Designing a minibinder against an HflX C-terminal domain

This site poses a mixed chemical problem. Greasy helical surface lies beside an exposed strand edge, with charged residues around both, so a binder must bury hydrocarbon while replacing the water it strips from polar groups. The target is an HflX C-terminal domain-containing protein from Clupeocephala, possibly a single domain of it, and the binder is a helical protein of 87 residues.

Target sequence: SYEPSEPNSLPISALRGQGLEELKTVVEEAIVRSTGKQVLTLPVDLSSSQLSWLYKEATVQEVDVNPDEGSAVVKVIISAAAYGRYRKMFQLS

Starting binder: DEEEEELEELLLAVFLSYLEIVAQNPEKVEQVAEVIRRRHREEGGEEDEEELQKKLDELYYDAARNIKQNIKEVLSIYEEAVAALRN

Here is the predicted structure of the unmutated complex.
């Protein structure tokens, strides 16, 4: 038999019986599948233009500032193309 | 039906909690701004106050635009999820 899948559909069975945190995970995975973007957690140097760049070119969800180090850890939703430009601009490997 | 309605309520709770995280972004932007101000003070000397203010203005503008885009993205995904559930 043939069972085609919907590329953008949320799996209804995955939503049933879930708690809030499990549903958040399912939603995030659906975002990845439906948009072709990825969820990354990136360290940034607050003295650089890294965070400002990410605000312009990606969707910044969370910023966790470490003021003693002048740094932050940033959770972003970003396309592969934008992440490639980010790495090139800031000479990251 | 009752199970579908309960799933919709849980899904709404998920997206409202996501919006709550986004709503913390202005506070986080202020923490970043304070790090920038502190470094400006500590490095001292002749660095122009005008240049500091330009850096802060750019930060605030870029962050505000990102928050608007983030909210739009969250709402769009919520609408897709509800539509898929109701099918």
């Amino acid at each position: 038999s043939y069972e085609p899948s919907e590329p953008n559909s949320l799996p209804i069975s995955a939503l049933r019986g879930q708690g809030l945190e499990e549903l958040k995970t399912v939603v995030e995975e659906a975002i990845v599948r439906s948009t072709g973007k990825q969820v990354l957690t990136l360290p940034v140097d607050l003295s650089s233009s890294q965070l400002s760049w990410l605000y312009k070119e990606a969707t910044v969800q969370e910023v966790d500032v470490n003021p003693d180090e002048g740094s932050a850890v940033v959770k972003v939703i970003i396309s592969a193309a934008a992440y490639g430009r980010y790495r090139k601009m800031f000479q990251l490997s | 039906d009752e199970e579908e309605e309960e799933l919709e309520e849980l899904l709404l709770a998920v997206f409202l909690s996501y919006l709550e995280i986004v709503a913390q972004n202005p506070e986080k932007v202020e923490q970043v701004a304070e790090v920038i101000r502190r470094r400006h003070r500590e490095e001292g000397g002749e660095e122009d106050e005008e240049e500091l203010q330009k850096k802060l203005d750019e930060l605030y503008y870029d962050a505000a635009r990102n928050i608007k885009q983030n909210i739009k993205e969250v709402l769009s995904i919520y609408e897709e999820a509800v539509a898929a559930l109701r099918n």

All structures and binding effects here are inferred by computation, not observed. Mutations are always in the binder, and each mutant is built on and compared with the reference, the best design so far.

1. Binder Val35 packs against target Leu46 and Pro67. Is V35I predicted to weaken or strengthen binding? Result: It weakens binding greatly and is discarded. No reliable complex emerges, so the new contacts are unknown. One extra methylene may be too much for a snug fit.

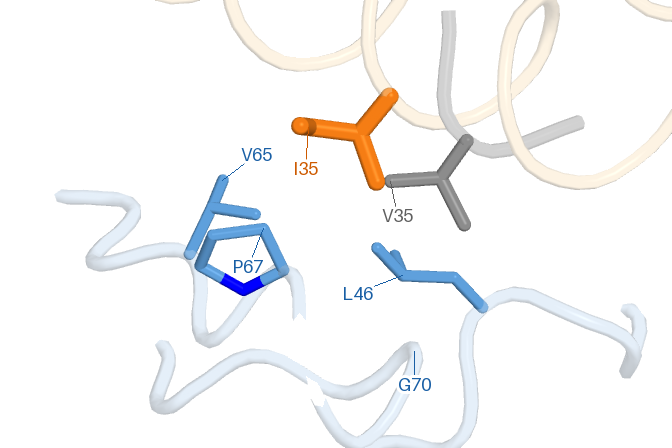
V35I beside target Leu46, Val65 and Pro67, with the old side chain gray, the new one orange and target residues blue. Each close-up shows one of several predicted models, with close polar atoms joined by dashes; the discussion ignores those that don't recur across predictions.

2. Binder Asn25 grazes target Val60 and Gln61, while binder Asp62 hydrogen-bonds to target Ser52 and forms a salt bridge with Lys56. With N25Q+D62N, would the modelled complex be more or less stable? Result: More stable, and this becomes the reference. Gln25 hydrogen-bonds to target Tyr55 and the Gln61 backbone. Asn62 gives up the salt bridge but keeps the Ser52 bond and packs on Tyr55 and Lys56. Glutamine's longer reach may help, though the mutations are not tested separately.

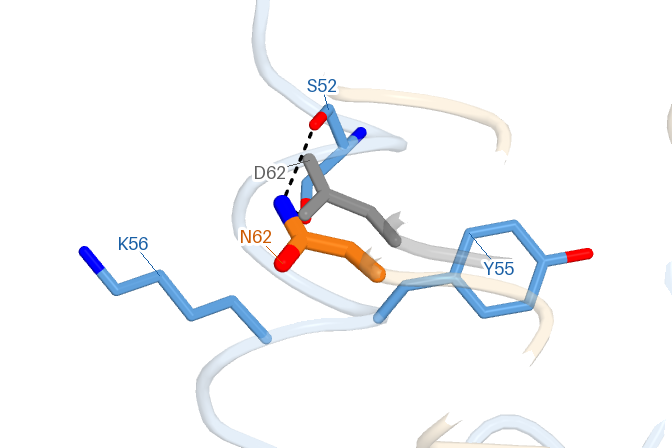
D62N with target Ser52, Tyr55 and Lys56.

3. Binder Leu10 rests on target Leu23. Does L10I lose or gain predicted affinity? Result: Neither, so the reference stays. Ile10 also rests on Leu23, suggesting that either branching pattern covers this hydrophobic spot.

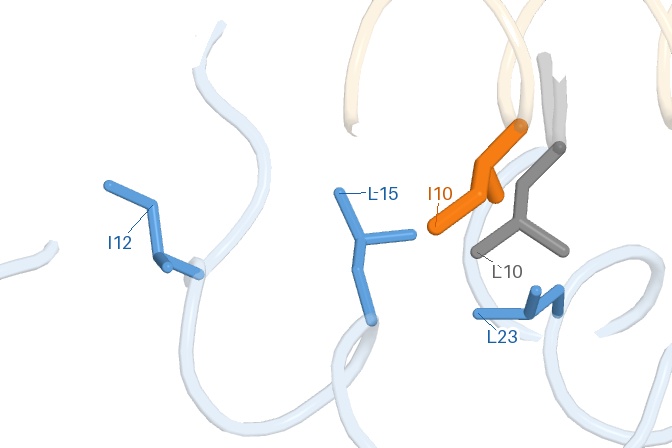
L10I with target Ile12, Leu15 and Leu23.

4. Binder Tyr18 packs on target Lys24, Val27 and Glu28, hydrogen-bonding to Glu28 and the Lys24 backbone. Binder Arg38 bonds to the target's Pro67 backbone, and binder Leu59 packs on target Tyr55. How would Y18L+R38K+L59I change modelled engagement? Result: It weakens engagement and is dropped. Leu18 keeps only the Lys24 packing, Lys38 finds no lasting partner, and Ile59 shifts to target Ser52. The lost hydrogen bonds plausibly outweigh the contacts gained elsewhere.

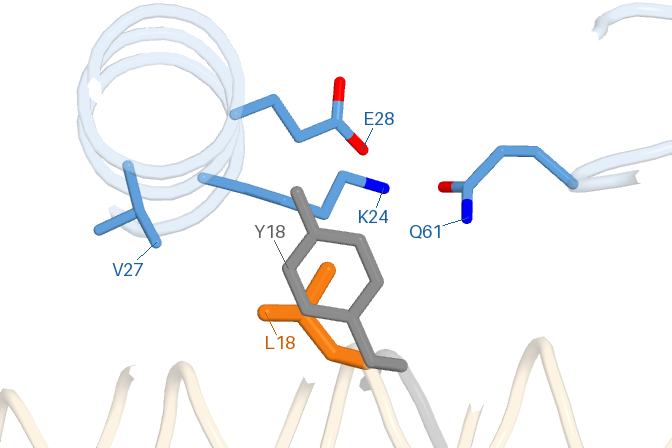
Y18L with target Lys24, Val27, Glu28 and Gln61.

5. Binder Ile21 brushes target Lys24, Gln61 and Glu62. Binder Asn66 packs on target Tyr55 and hydrogen-bonds to the backbone of Tyr55, Ala58 and Val60. Does I21M+N66S reduce the predicted hold? Result: Yes, and the reference stays. Met21 remains marginal, while Ser66 keeps only the Tyr55 contacts. Serine is probably too short to bridge these backbone groups, although binder Tyr18 also loses its bond to target Glu28.

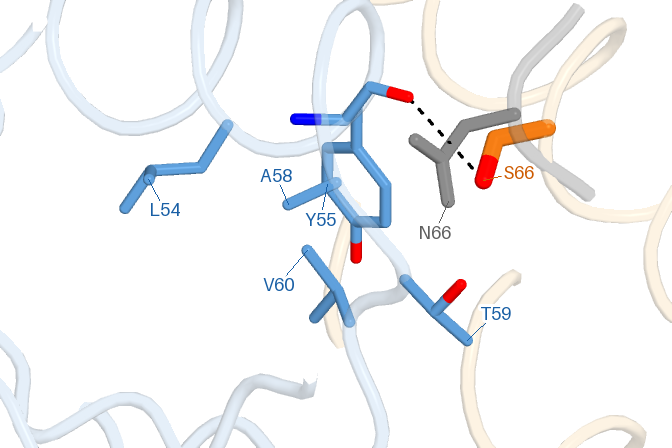
N66S with target Tyr55, Ala58 and Val60.

6. Binder Ala84 has no lasting contact with the target. Is A84E expected to weaken or strengthen binding? Result: It strengthens binding and is carried forward. Glu84 only skims target Glu6, which does not explain the gain. A small repositioning may contribute, since binder Leu7 now packs on target Ile12, and binder Leu10 on target Leu15 and Arg16.

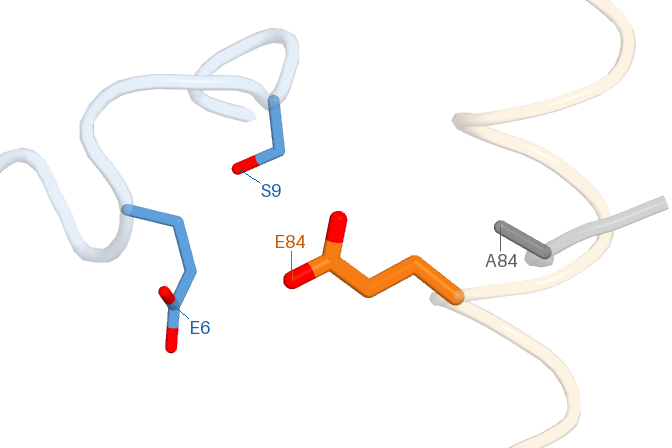
A84E with target Glu6 and Ser9.

7. Binder Ser17 lightly touches target Leu20 and Leu23, and binder Glu80 grazes target Asn8. Binder Gln25 and Asn66 bond to target Tyr55 and the nearby backbone. With S17M+Q25M+N66Y+E80N, would the modelled complex be more or less stable? Result: Far less stable, and the mutant is discarded. It has no trustworthy pose. Replacing both interface amides with bulkier, greasier groups may leave the target's backbone unsatisfied, but no single mutation can be blamed.

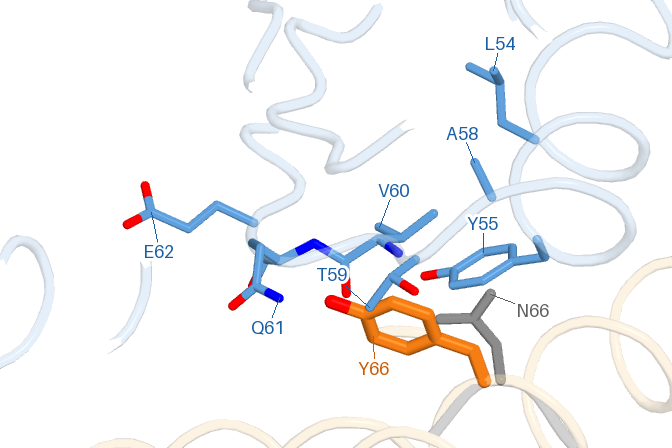
N66Y laid onto the earlier design's pose, with target Tyr55, Ala58, Val60 and Gln61.

8. Binder Ala33 has no steady partner, and binder Glu73 skims target Ile31 and Thr59. Binder Ile77 packs on target Ala30 and Ile31, and binder Ala81 on target Leu10. Does A33M+E73L+I77V+A81L lose or gain predicted affinity? Result: It gains affinity and becomes the reference. Leu73 packs on target Ile31, Val77 keeps the isoleucine's partners, Leu81 reaches target Ala30, and Met33 makes no lasting contact. Together, the changes probably give this hydrophobic helix face a better-matched cover.

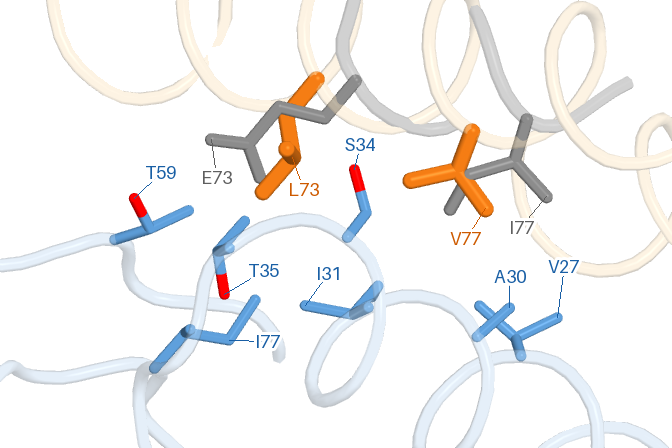
I77V and E73L with target Ala30, Ile31 and Thr59.

9. Binder Ser17 grazes target Leu23, and binder Val32 packs on target Leu46 and Leu51. Binder Asn70 packs on target Thr59 and bonds to the Val60 backbone, while binder Glu80 bonds to target Ser34. How would S17Y+V32F+N70Q+E80T change modelled engagement? Result: It weakens engagement sharply and is dropped. Yet Tyr17 packs on target Leu23, Lys24 and Val27, and Phe32 adds target Val44, Val65 and Ala72. Gln70 gains a bond to target Gln61, while Thr80 trades its bond for packing. These contacts do not explain the decline, though the rings might strain the fit.

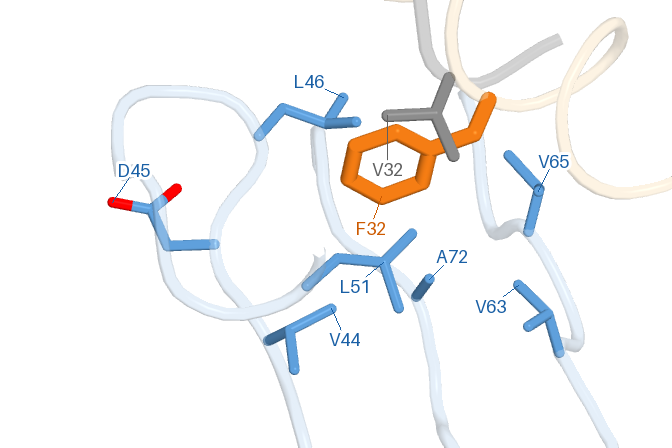
V32F with target Val44, Leu46, Leu51, Val65 and Ala72.

10. Binder Arg39 brushes target Asp45, Ser47 and Gly70, and binder Glu84 now forms a salt bridge with target Arg33. Does R39M+E84K reduce the predicted hold? Result: No, the hold is about the same, and the reference stays. Met39 packs on target Leu46 and Ser47, while Lys84 has no steady partner. The new packing may offset the lost bridge, or both may matter little.

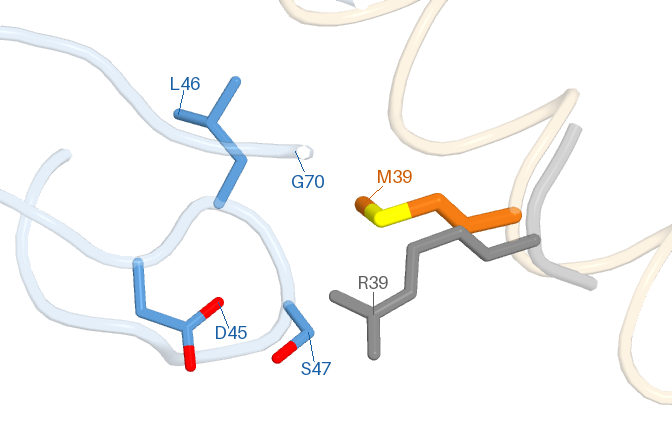
R39M with target Asp45, Leu46, Ser47 and Gly70.

11. Binder Ile21 packs on target Leu20 and Lys24. Binder Arg38 bonds to the target's Pro67 backbone, and binder Asn66 to that of Tyr55, Ala58 and Val60. Is I21W+R38N+N66D predicted to weaken or strengthen binding? Result: It weakens binding and is discarded. Trp21 moves to target Gln61, Asn38 falls out of contact, and Asp66 retains only the Val60 bond. Binder Gln25 also loses its backbone bonds. Charged aspartate cannot donate hydrogen bonds to carbonyls as asparagine can, which may be part of the cost.

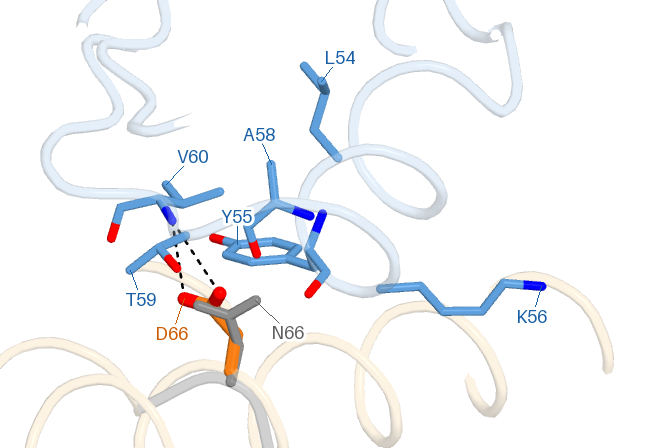
N66D with target Tyr55, Ala58 and Val60.

12. Binder Gln25 bonds to target Tyr55 and the backbone of Val60 and Gln61. Binder Lys28 skims target Val63 and Val65, and binder Asn66 bonds to the target's backbone at Tyr55, Ala58 and Val60. With Q25N+K28W+N66F, would the modelled complex be more or less stable? Result: Far less stable, so the reference stays. No dependable pose is found. As in mutant 7, a ring at binder position 66 may crowd the strand edge, but both mutants also lose Gln25.

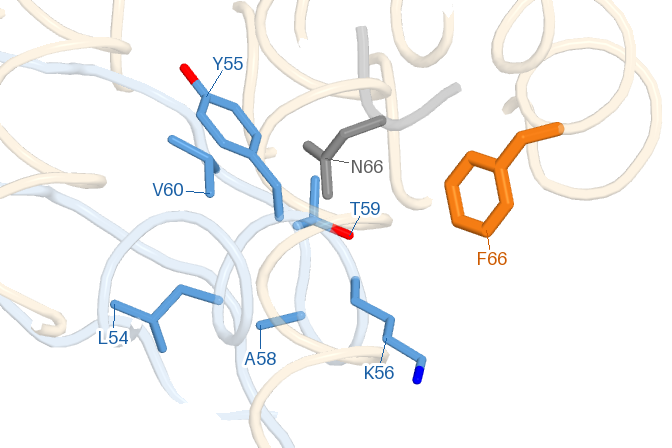
N66F laid onto the earlier design's pose, with target Tyr55, Ala58, Thr59 and Val60.

13. Binder Val74 makes no consistent contact with the target. Does V74N lose or gain predicted affinity? Result: Neither, and it is not kept. Asn74 only grazes target Ile31 and Gln61, so this position seems to contribute little directly.

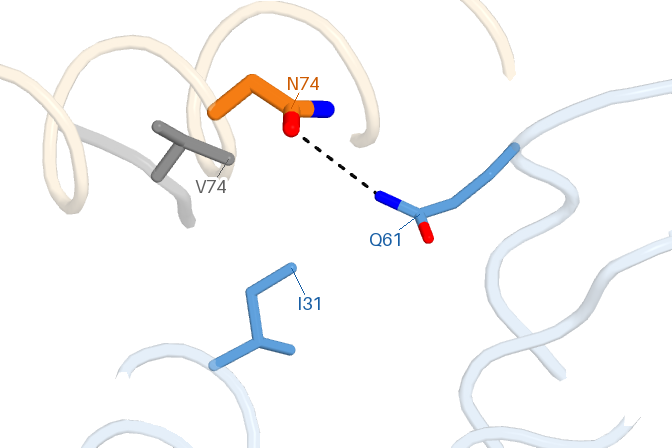
V74N with target Ile31 and Gln61.

14. Binder Tyr18 packs on target Val27 and bonds to Gln61. Binder Asn66 bonds to the target's backbone at Tyr55, Ala58 and Val60, while binder Gln69 has no steady partner. How would Y18R+N66G+Q69R change modelled engagement? Result: It strengthens engagement and becomes the reference. Arg18 forms a salt bridge with target Glu62. Gly66 scarcely touches the target, but Arg69 takes over the backbone bonds to Tyr55 and Ala58. Glycine may make room for this substitute donor, which the earlier mutants at position 66 lack, although no mutation here is tested alone.

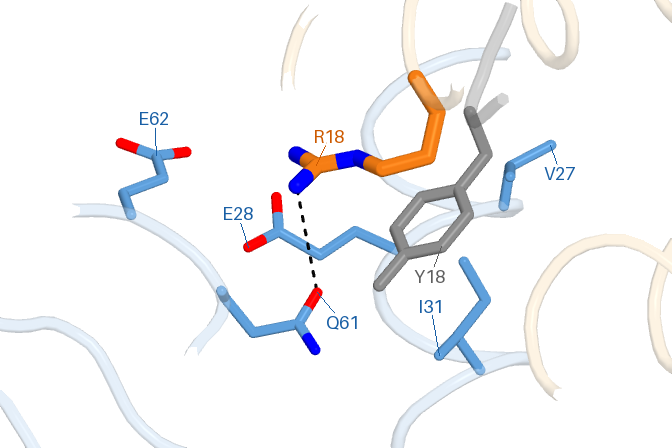
Y18R with target Val27, Glu28, Gln61 and Glu62.

15. Binder Ser17 lightly touches target Lys24. Does S17E reduce the predicted hold? Result: No, the hold is essentially unaffected, and the reference stays. Glu17 forms a salt bridge with Lys24, but such a pair may only repay the cost of pulling both charges from water.

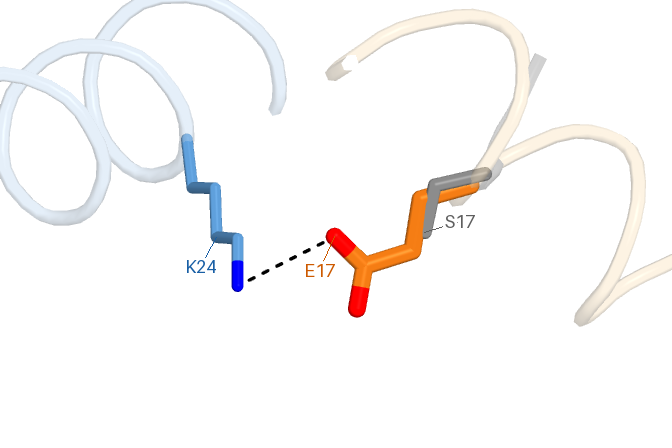
S17E with target Lys24.

16. Binder Gln31 skims target Val65, and binder Ile36 skims target Leu46. Is Q31R+I36V expected to weaken or strengthen binding? Result: Neither; binding is steady, and the pair is not kept. Arg31 grazes target Pro67, and Val36 packs on Leu46. Both positions appear to lie at the tolerant margin of the interface.

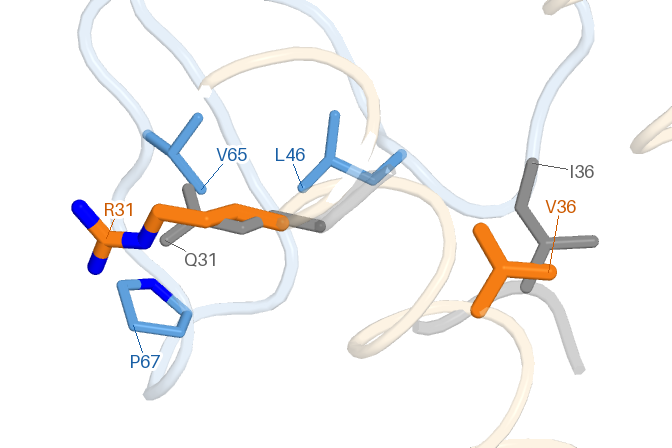
Q31R and I36V with target Leu46, Val65 and Pro67.

17. Binder Arg18 pairs with target Glu62, binder Ile21 brushes target Gln61 and Glu62, and binder Gly66 grazes target Tyr55. With R18F+I21N+G66R, would the modelled complex be more or less stable? Result: Far less stable, and the mutant is dropped. Phe18 trades the salt bridge for packing on target Val27, Ile31 and Gln61, and Asn21 bonds to Glu62. Arg66 bonds to the target's Lys56 backbone, while binder Arg69 loses both backbone bonds. Displacement of Arg69 and the missing bridge are both plausible causes.

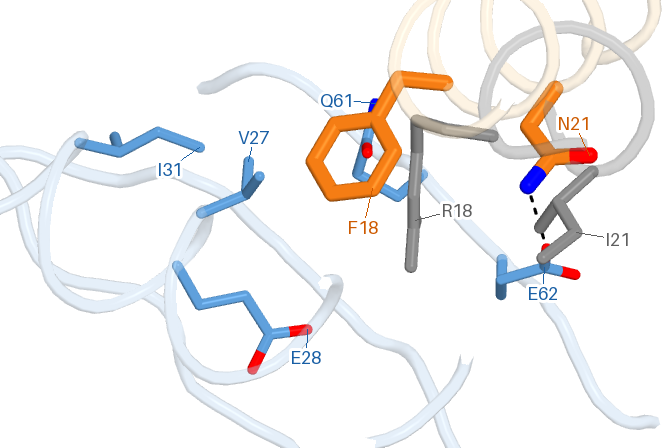
R18F and I21N with target Val27, Ile31, Gln61 and Glu62.

18. Binder Ile36 grazes target Leu46, and binder Asn62 bonds to target Ser52 and packs on Lys56. Binder Leu81 packs on target Ile12, which binder Glu84 skims. Does I36A+N62Q+L81E+E84L lose or gain predicted affinity? Result: Neither, so the reference stays. Ala36 still grazes Leu46, Gln62 keeps only the Lys56 packing, Glu81 brushes target Ala30, and Leu84 has no steady partner. The lost contacts may be minor, or offset by binder Arg18 newly packing on target Glu28.

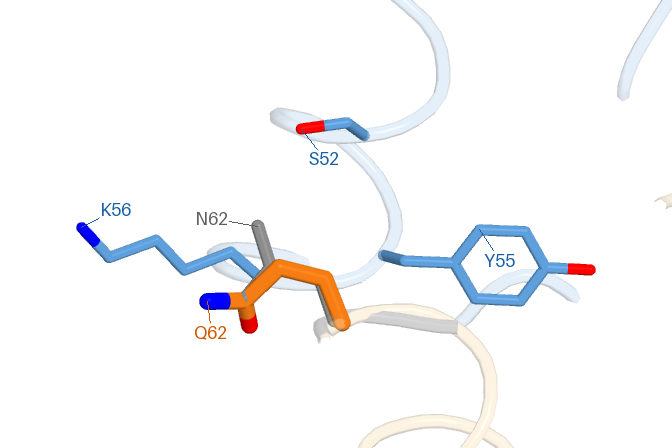
N62Q with target Ser52, Tyr55 and Lys56.

The best design is mutant 14, which also carries the mutations of mutants 2, 6 and 8. It is predicted to bind far better than the start, with a confidently modelled interface.

Final binder: DEEEEELEELLLAVFLSRLEIVAQQPEKVEQVMEVIRRRHREEGGEEDEEELQKKLDELYYNAARGIKRNIKLVLSVYEELVAELRN

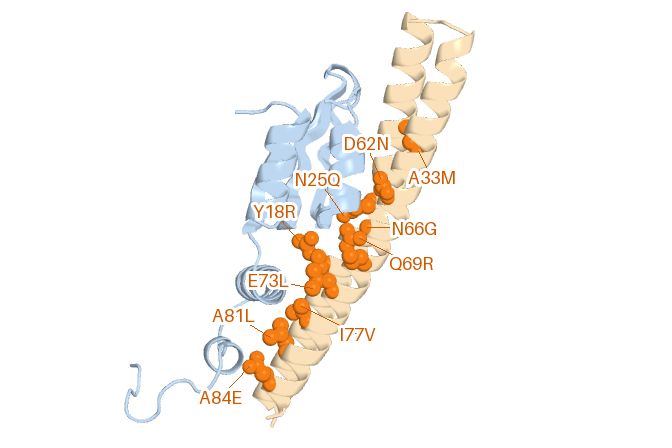
The final complex, with the target pale blue, the binder pale orange and side chains that differ from the start as orange spheres.

The predictions favor aliphatic cover for the target's hydrophobic patches. Binder Leu7, Leu10 and Val14 meet target Leu23, binder Val14 and Phe15 meet target Val27, and binder Leu73 and Val77 meet target Ile31. Binder Val32 and Val35 fit against target Leu46, where even isoleucine at position 35 is strongly disfavored.

Around the target's strand edge, the predictions favor hydrogen-bond donors of suitable reach. Binder Gln25 and Asn70 serve the backbone at Val60 and Gln61. The backbone of target Tyr55 and Ala58 is served either by binder Asn66 or, in the best design, by Arg69 beside Gly66. Binder Arg38 reaches the target's Pro67 backbone, and binder position 18 fares best in designs with a polar group, finally an arginine facing target Glu62.

The changes to avoid, judging from combined mutants, are bulky residues at binder position 66, added rings at 17 and 32, and removal of backbone hydrogen bonds without a replacement. An extra contact or salt bridge does not by itself assure better predicted binding.